Side-chain changes in a minibinder against orotate phosphoribosyltransferase

The target is orotate phosphoribosyltransferase from Gemmatimonadota.

Target sequence: MSPDGLAVIGRLGLSTIQQSGWHVDAVGGMTLGADPVSYAISYASAGLSRPLRAFTVRKEAKTHGTEKLIEGPFRSGDKVVVIEDVITTGGSALRAIEAVRAEGGTVSGVLAVVDREEGGREKLESTGVSVIALATARQIMSVLEKHGDQRP

Starting binder sequence: MSKKEKLKDILYRLFLFYAAIFYLIYEARQNPEYKEVVKDLTLENFKYMKKSMIRRLRKFAKKYGFDYSDFEDILDDFFDEVEEDLRND

All structures and binding outcomes below are computed predictions, not measurements.

Candidate 1. The binder's A20, in helix 1, only grazes target V113, V114 and I140. Owing to A20K, the complex is predicted to weaken greatly. No reliable binding arrangement emerges, probably because this tight, nonpolar site has neither room for lysine nor a way to offset its charge. The starting design remains the incumbent.

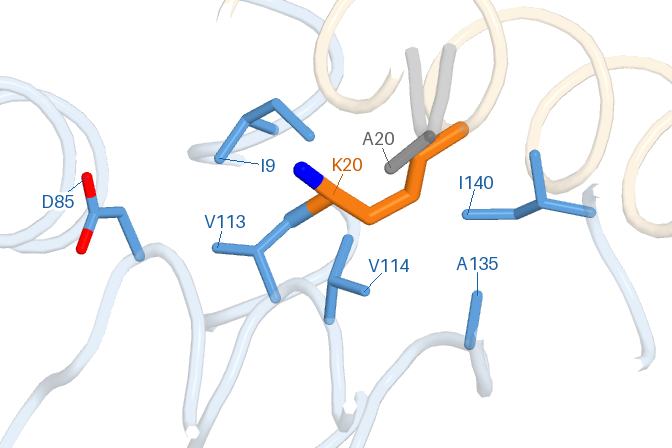
A20K (old side chain gray, new orange) is shown with target I9, V113, V114 and I140 (blue). Each close-up shows one of several predicted models, with close polar atoms joined by dashes; the text goes by what most predictions agree on, which may be fewer bonds.

Candidate 2. F78, in binder helix 4, has no consistent contact with the target. Once F78M is in the sequence, predicted affinity is higher. Methionine lies against target V143 and L144, and binder M49 gains contact with target S2. A flexible nonpolar chain seems to reach a surface that the rigid ring does not. This candidate becomes the incumbent.

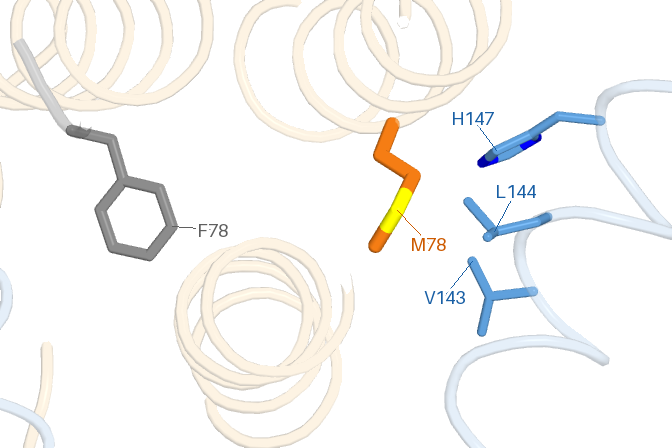
F78M is shown with target V143, L144 and H147, the old binder superimposed on the new pose.

Candidate 3. Two changes are made to binder helix 1: R13N and L16D. R13 forms a salt bridge with target D85 and touches V86, while L16 rests against target R116. The predicted outcome for binding is a steep decline. The binder has no dependable placement. Loss of the ion pair or burial of a carboxylate could be responsible, and neither change is kept.

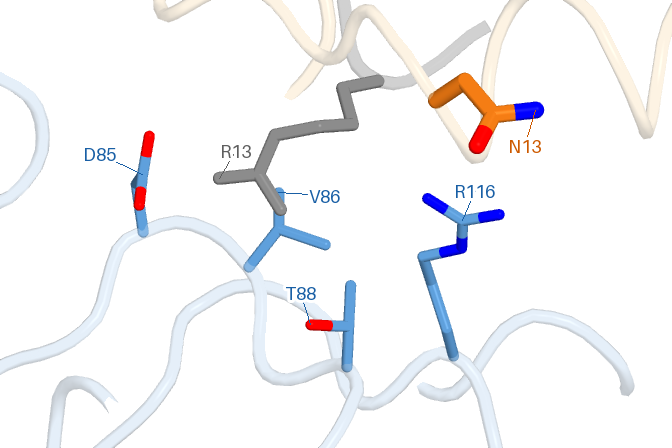
R13N is shown with target D85, V86, T88 and R116, the variant superimposed on the earlier pose.

Candidate 4. E33, in a binder loop, hydrogen-bonds to target Q19. With E33D, the modelled complex stays about as stable as before. The shorter aspartate makes no steady contact, and binder V38 and L41 lose touch with target V8 and D4, respectively. The hydrogen bond apparently contributes little, and the incumbent stands.

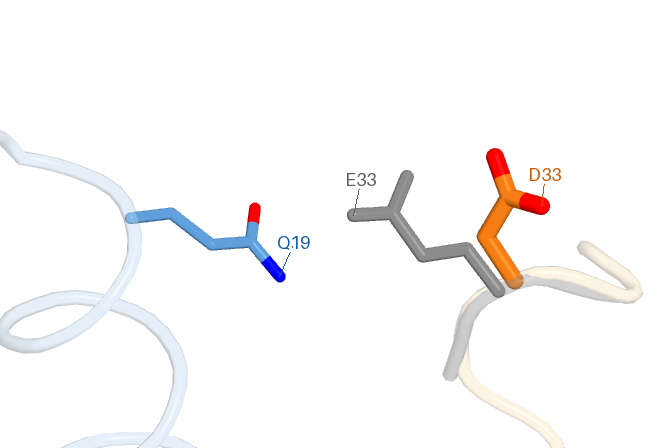
E33D is shown with target Q19.

Candidate 5. D9, in binder helix 1, forms a salt bridge with target R116. Once D9E is in the sequence, expected affinity is essentially unchanged. Glutamate makes the same bridge, suggesting that the flexible arginine accommodates either length of acid. D9 is retained.

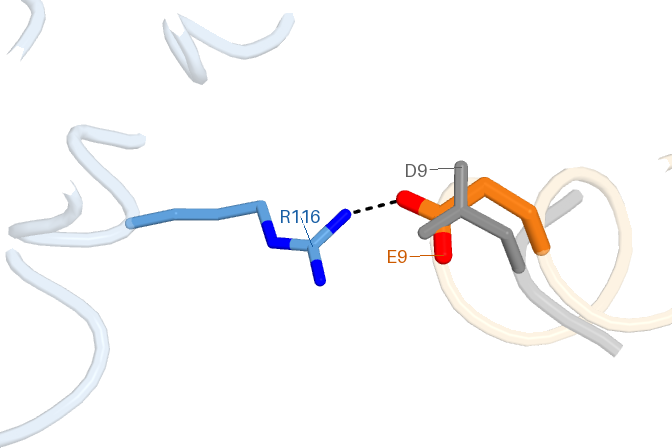
D9E is shown with target R116.

Candidate 6. A change is made to binder helix 3: R56K, where arginine only brushes target M1. The predicted outcome for binding is no appreciable change. Lysine keeps both the charge and the glancing contact, so the target probably senses little difference. The incumbent stays.

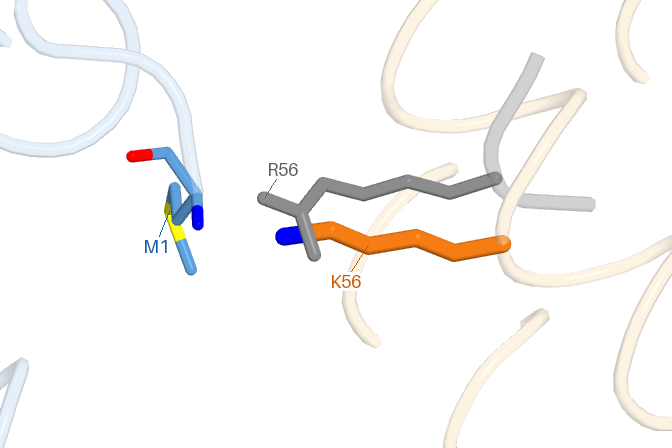
R56K is shown with target M1.

Candidate 7. R13I replaces the binder arginine that pairs with target D85 and touches V86. The complex is predicted to hold about as well as before. Isoleucine gives up the salt bridge but lies against target V86 and T88, so the bridge appears dispensable, at least when nonpolar contact replaces it. This casts suspicion on L16D in candidate 3, although asparagine at 13 is not tested alone. R13 is retained.

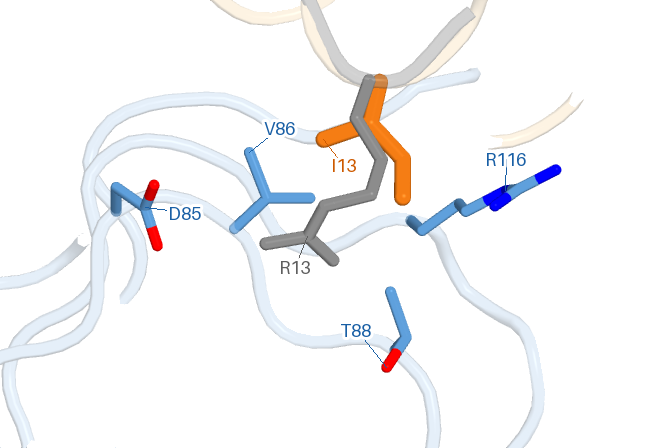
R13I is shown with target D85, V86, T88 and R116.

Candidate 8. In binder helix 4, I74 touches target L144, and E81 rests against target H147 and hydrogen-bonds to it. Once I74R and E81M are in the sequence, predicted affinity is higher. R74 still meets L144, M81 lies across V143 and H147, and binder F15 gains contact with target M141. Wider nonpolar coverage of this target helix may outweigh the lost hydrogen bond, but neither change can be credited alone. Both enter the incumbent.

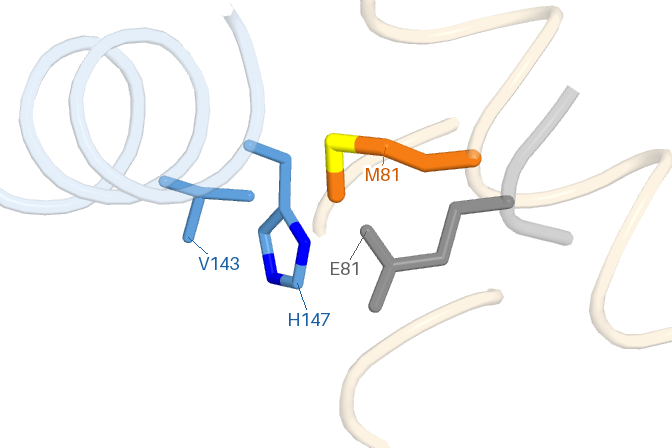
E81M is shown with target V143 and H147.

Candidate 9. A change is made to binder helix 1: F17M, whose original ring nestles among target M1, I9, V37, D85, V86 and V113. The computed outcome for binding is little change. Methionine keeps only D85, V86 and V113. Binder D77 replaces M81 against target H147, and binder L41 leaves target D4. A sizeable nonpolar chain seems sufficient here even without a ring. The incumbent keeps F17.

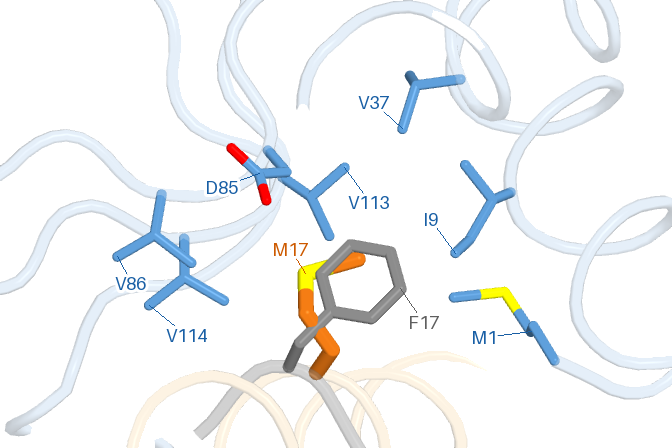
F17M is shown with target M1, I9, V37, D85, V86 and V113.

Candidate 10. L16, within binder helix 1, leans on target R116. Owing to L16P, the complex is predicted to weaken sharply. Proline still touches R116, and binder R13 gains a salt bridge with target E84, but the binder loses the D9 bridge to R116 and the F15 contact with target M141. Proline lacks a backbone amide hydrogen and probably distorts the helix that presents these residues. L16 stays.

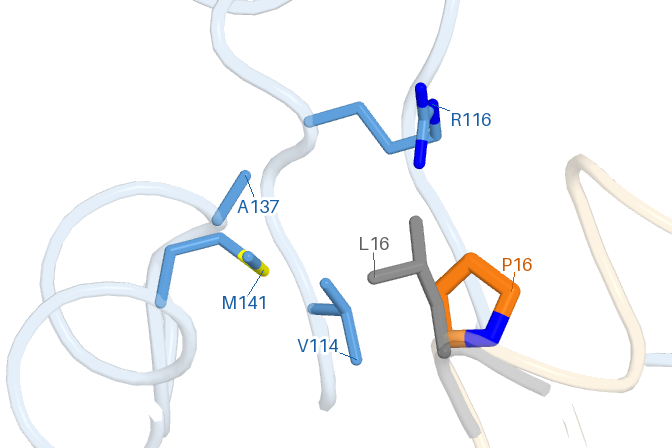
L16P is shown with target V114, R116, A137 and M141.

Candidate 11. A19, in binder helix 1, makes only marginal contact with target I140. Once A19I is in the sequence, expected affinity is lower. Isoleucine merely skims I140 and L144, while binder F15 loses target M141 and binder D77 gains target H147. The branched side chain may disturb neighboring packing without adding much of its own. The change is dropped.

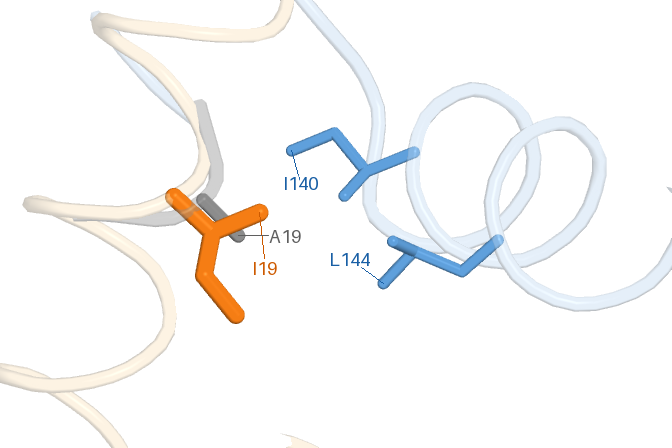
A19I is shown with target I140 and L144.

Candidate 12. A change is made to binder helix 1: Y23S, replacing a ring that covers target A135, Q139, I140 and V143. The predicted outcome for binding is a decline. Serine scarcely reaches V143, and binder F15 again loses target M141. A small polar residue likely leaves this largely hydrophobic patch uncovered. The incumbent stands.

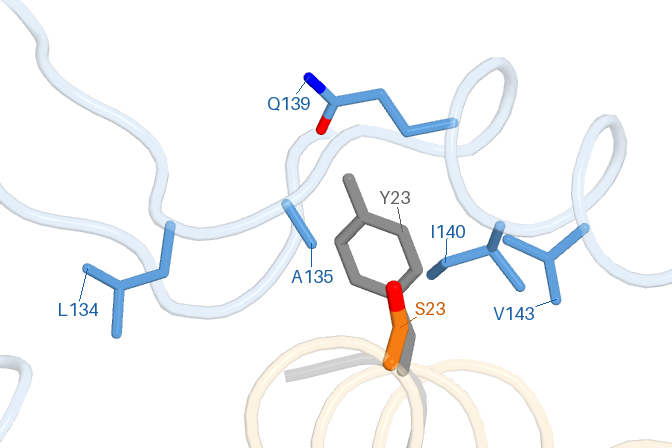
Y23S is shown with target A135, Q139, I140 and V143.

Candidate 13. Y23F removes only the hydroxyl from that binder ring, which sits on target A135, Q139, I140 and V143. The modelled complex remains about as strong as before. Phenylalanine preserves all these contacts, which suggests that the ring does the work and the hydroxyl is optional. Y23 is retained.

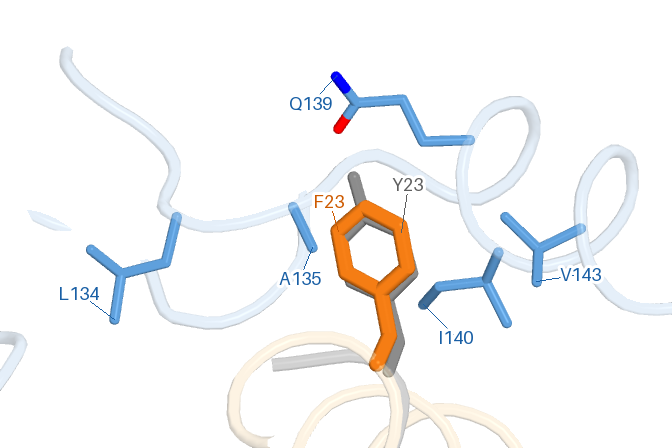
Y23F is shown with target A135, Q139, I140 and V143.

Candidate 14. In binder helix 1, F17 occupies the pocket lined by target M1, I9, V37, D85, V86 and V113, and L24 meets target L12 and L134. Once F17A and L24I are in the sequence, predicted affinity is much lower. A17 has no steady contact, while I24 touches target I9, L134 and A135. Binder V38 gains target L12, but binder R13, I21 and L41 lose their links to target D85, I9 and D4, respectively. The emptied pocket is a plausible cause, though L24I may contribute. Neither change is kept.

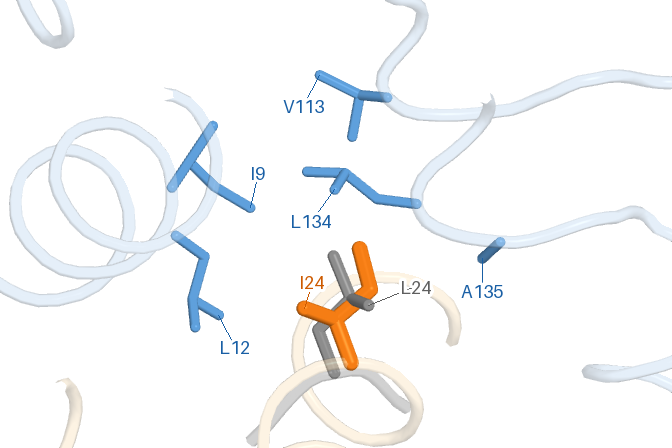
L24I is shown with target I9, L12, L134 and A135.

Candidate 15. A change is made to binder helix 2: V37Y. This valine lies against target R11 and L12 and makes a backbone hydrogen bond to R11. The predicted outcome for binding is an improvement. Tyrosine keeps these interactions and extends to target S15, so its broad ring probably covers more of the target helix. This candidate becomes the incumbent.

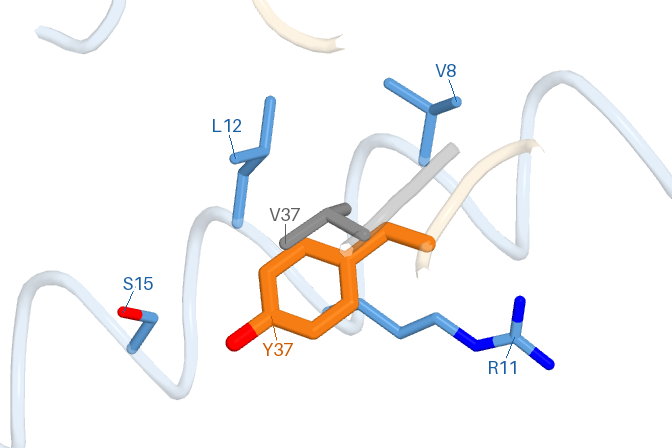
V37Y is shown with target V8, R11, L12 and S15.

Candidate 16. N45, in binder helix 3, lightly touches target D4. Owing to N45S, the complex is predicted to weaken. Yet serine hydrogen-bonds to D4, and binder Y37 gains a hydrogen bond to target S15. The contacts do not explain the decline, and N45 stays.

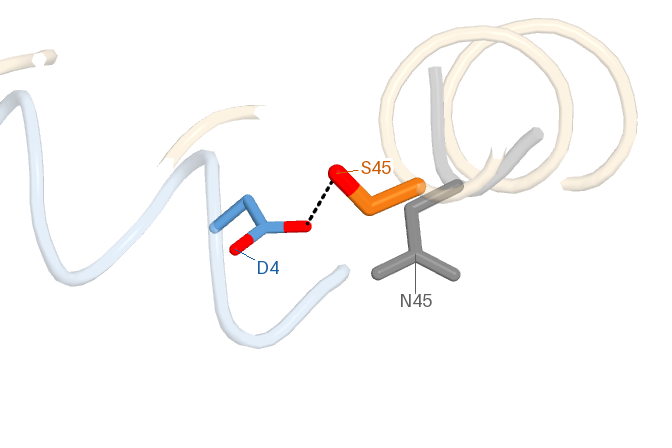
N45S is shown with target D4.

Candidate 17. Binder Y23 covers target A135, Q139, I140 and V143, while L41, in a binder loop, touches target D4. Once Y23V and L41I are in the sequence, computed affinity is lower. V23 keeps all but A135, and I41 shifts to target V8. Binder I21 gains contact with target G5, and binder E27 and Y37 hydrogen-bond to target Q139 and S15, respectively. Binder Y34 loses target L12, and binder M49 loses target S2. A need for a ring at 23 would fit the serine and phenylalanine results, but L41I may share the blame. The incumbent stands.

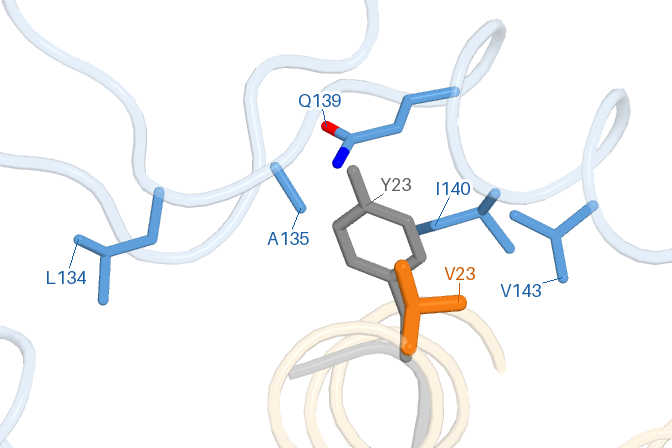
Y23V is shown with target A135, Q139, I140 and V143.

Candidate 18. A change is made to binder helix 1: D9P, replacing the acid paired with target R116. The predicted outcome for binding is a large decline. Proline makes no consistent contact. Binder R13 moves from target T88 to V86 and away from the like charge of R116, binder L16 gains target V114, and binder Y37 hydrogen-bonds to target S15. The lost salt bridge, a distorted helix or both could outweigh these gains. The change is dropped.

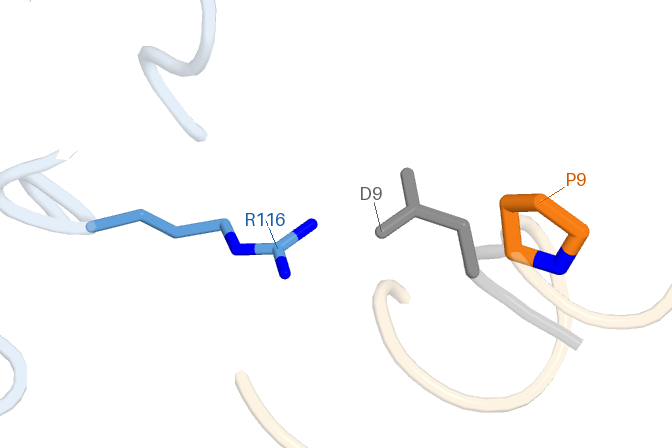
D9P is shown with target R116.

The best design is candidate 15, which carries V37Y, I74R, F78M and E81M. It is predicted to bind far better than the starting design, and its interface is modelled with confidence.

Final binder sequence: MSKKEKLKDILYRLFLFYAAIFYLIYEARQNPEYKEYVKDLTLENFKYMKKSMIRRLRKFAKKYGFDYSDFEDRLDDMFDMVEEDLRND

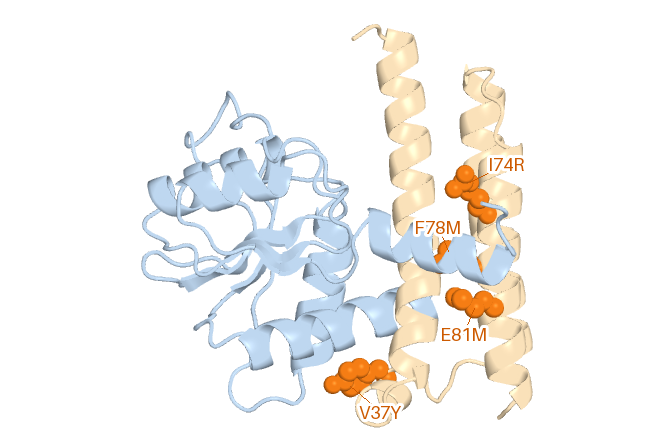
The final complex is shown with the target in pale blue, the binder in pale orange and the side chains that differ from the start as orange spheres.

The predictions favor a largely nonpolar interface built on an unbroken binder helix 1. Position 17 suits phenylalanine or methionine against target D85, V86 and V113, and position 23 suits an aromatic ring over target A135, Q139, I140 and V143. Binder I21, L24 and I25 add contact with target I9, L12 and V8, while alanine is preferred to the larger residues tried at 19 and 20. Beside target R116, the predictions support leucine at 16 and either acid at 9, whereas position 13 accepts arginine or isoleucine.

On the flanks, the predicted gains come with wider side-chain coverage of target helices. Tyrosine at binder position 37 spans target R11, L12 and S15, and methionine at 78 meets target I140 and L144. Methionine at 81, tested only together with arginine at 74, covers target V143 and H147.

The predictions disfavor proline at binder positions 9 and 16, lysine at 20, isoleucine at 19, and serine at 23 or 45. On the weaker evidence of paired changes, they also disfavor aspartate at 16, alanine at 17 and valine at 23. An added hydrogen bond is not enough to ensure higher predicted affinity for this target.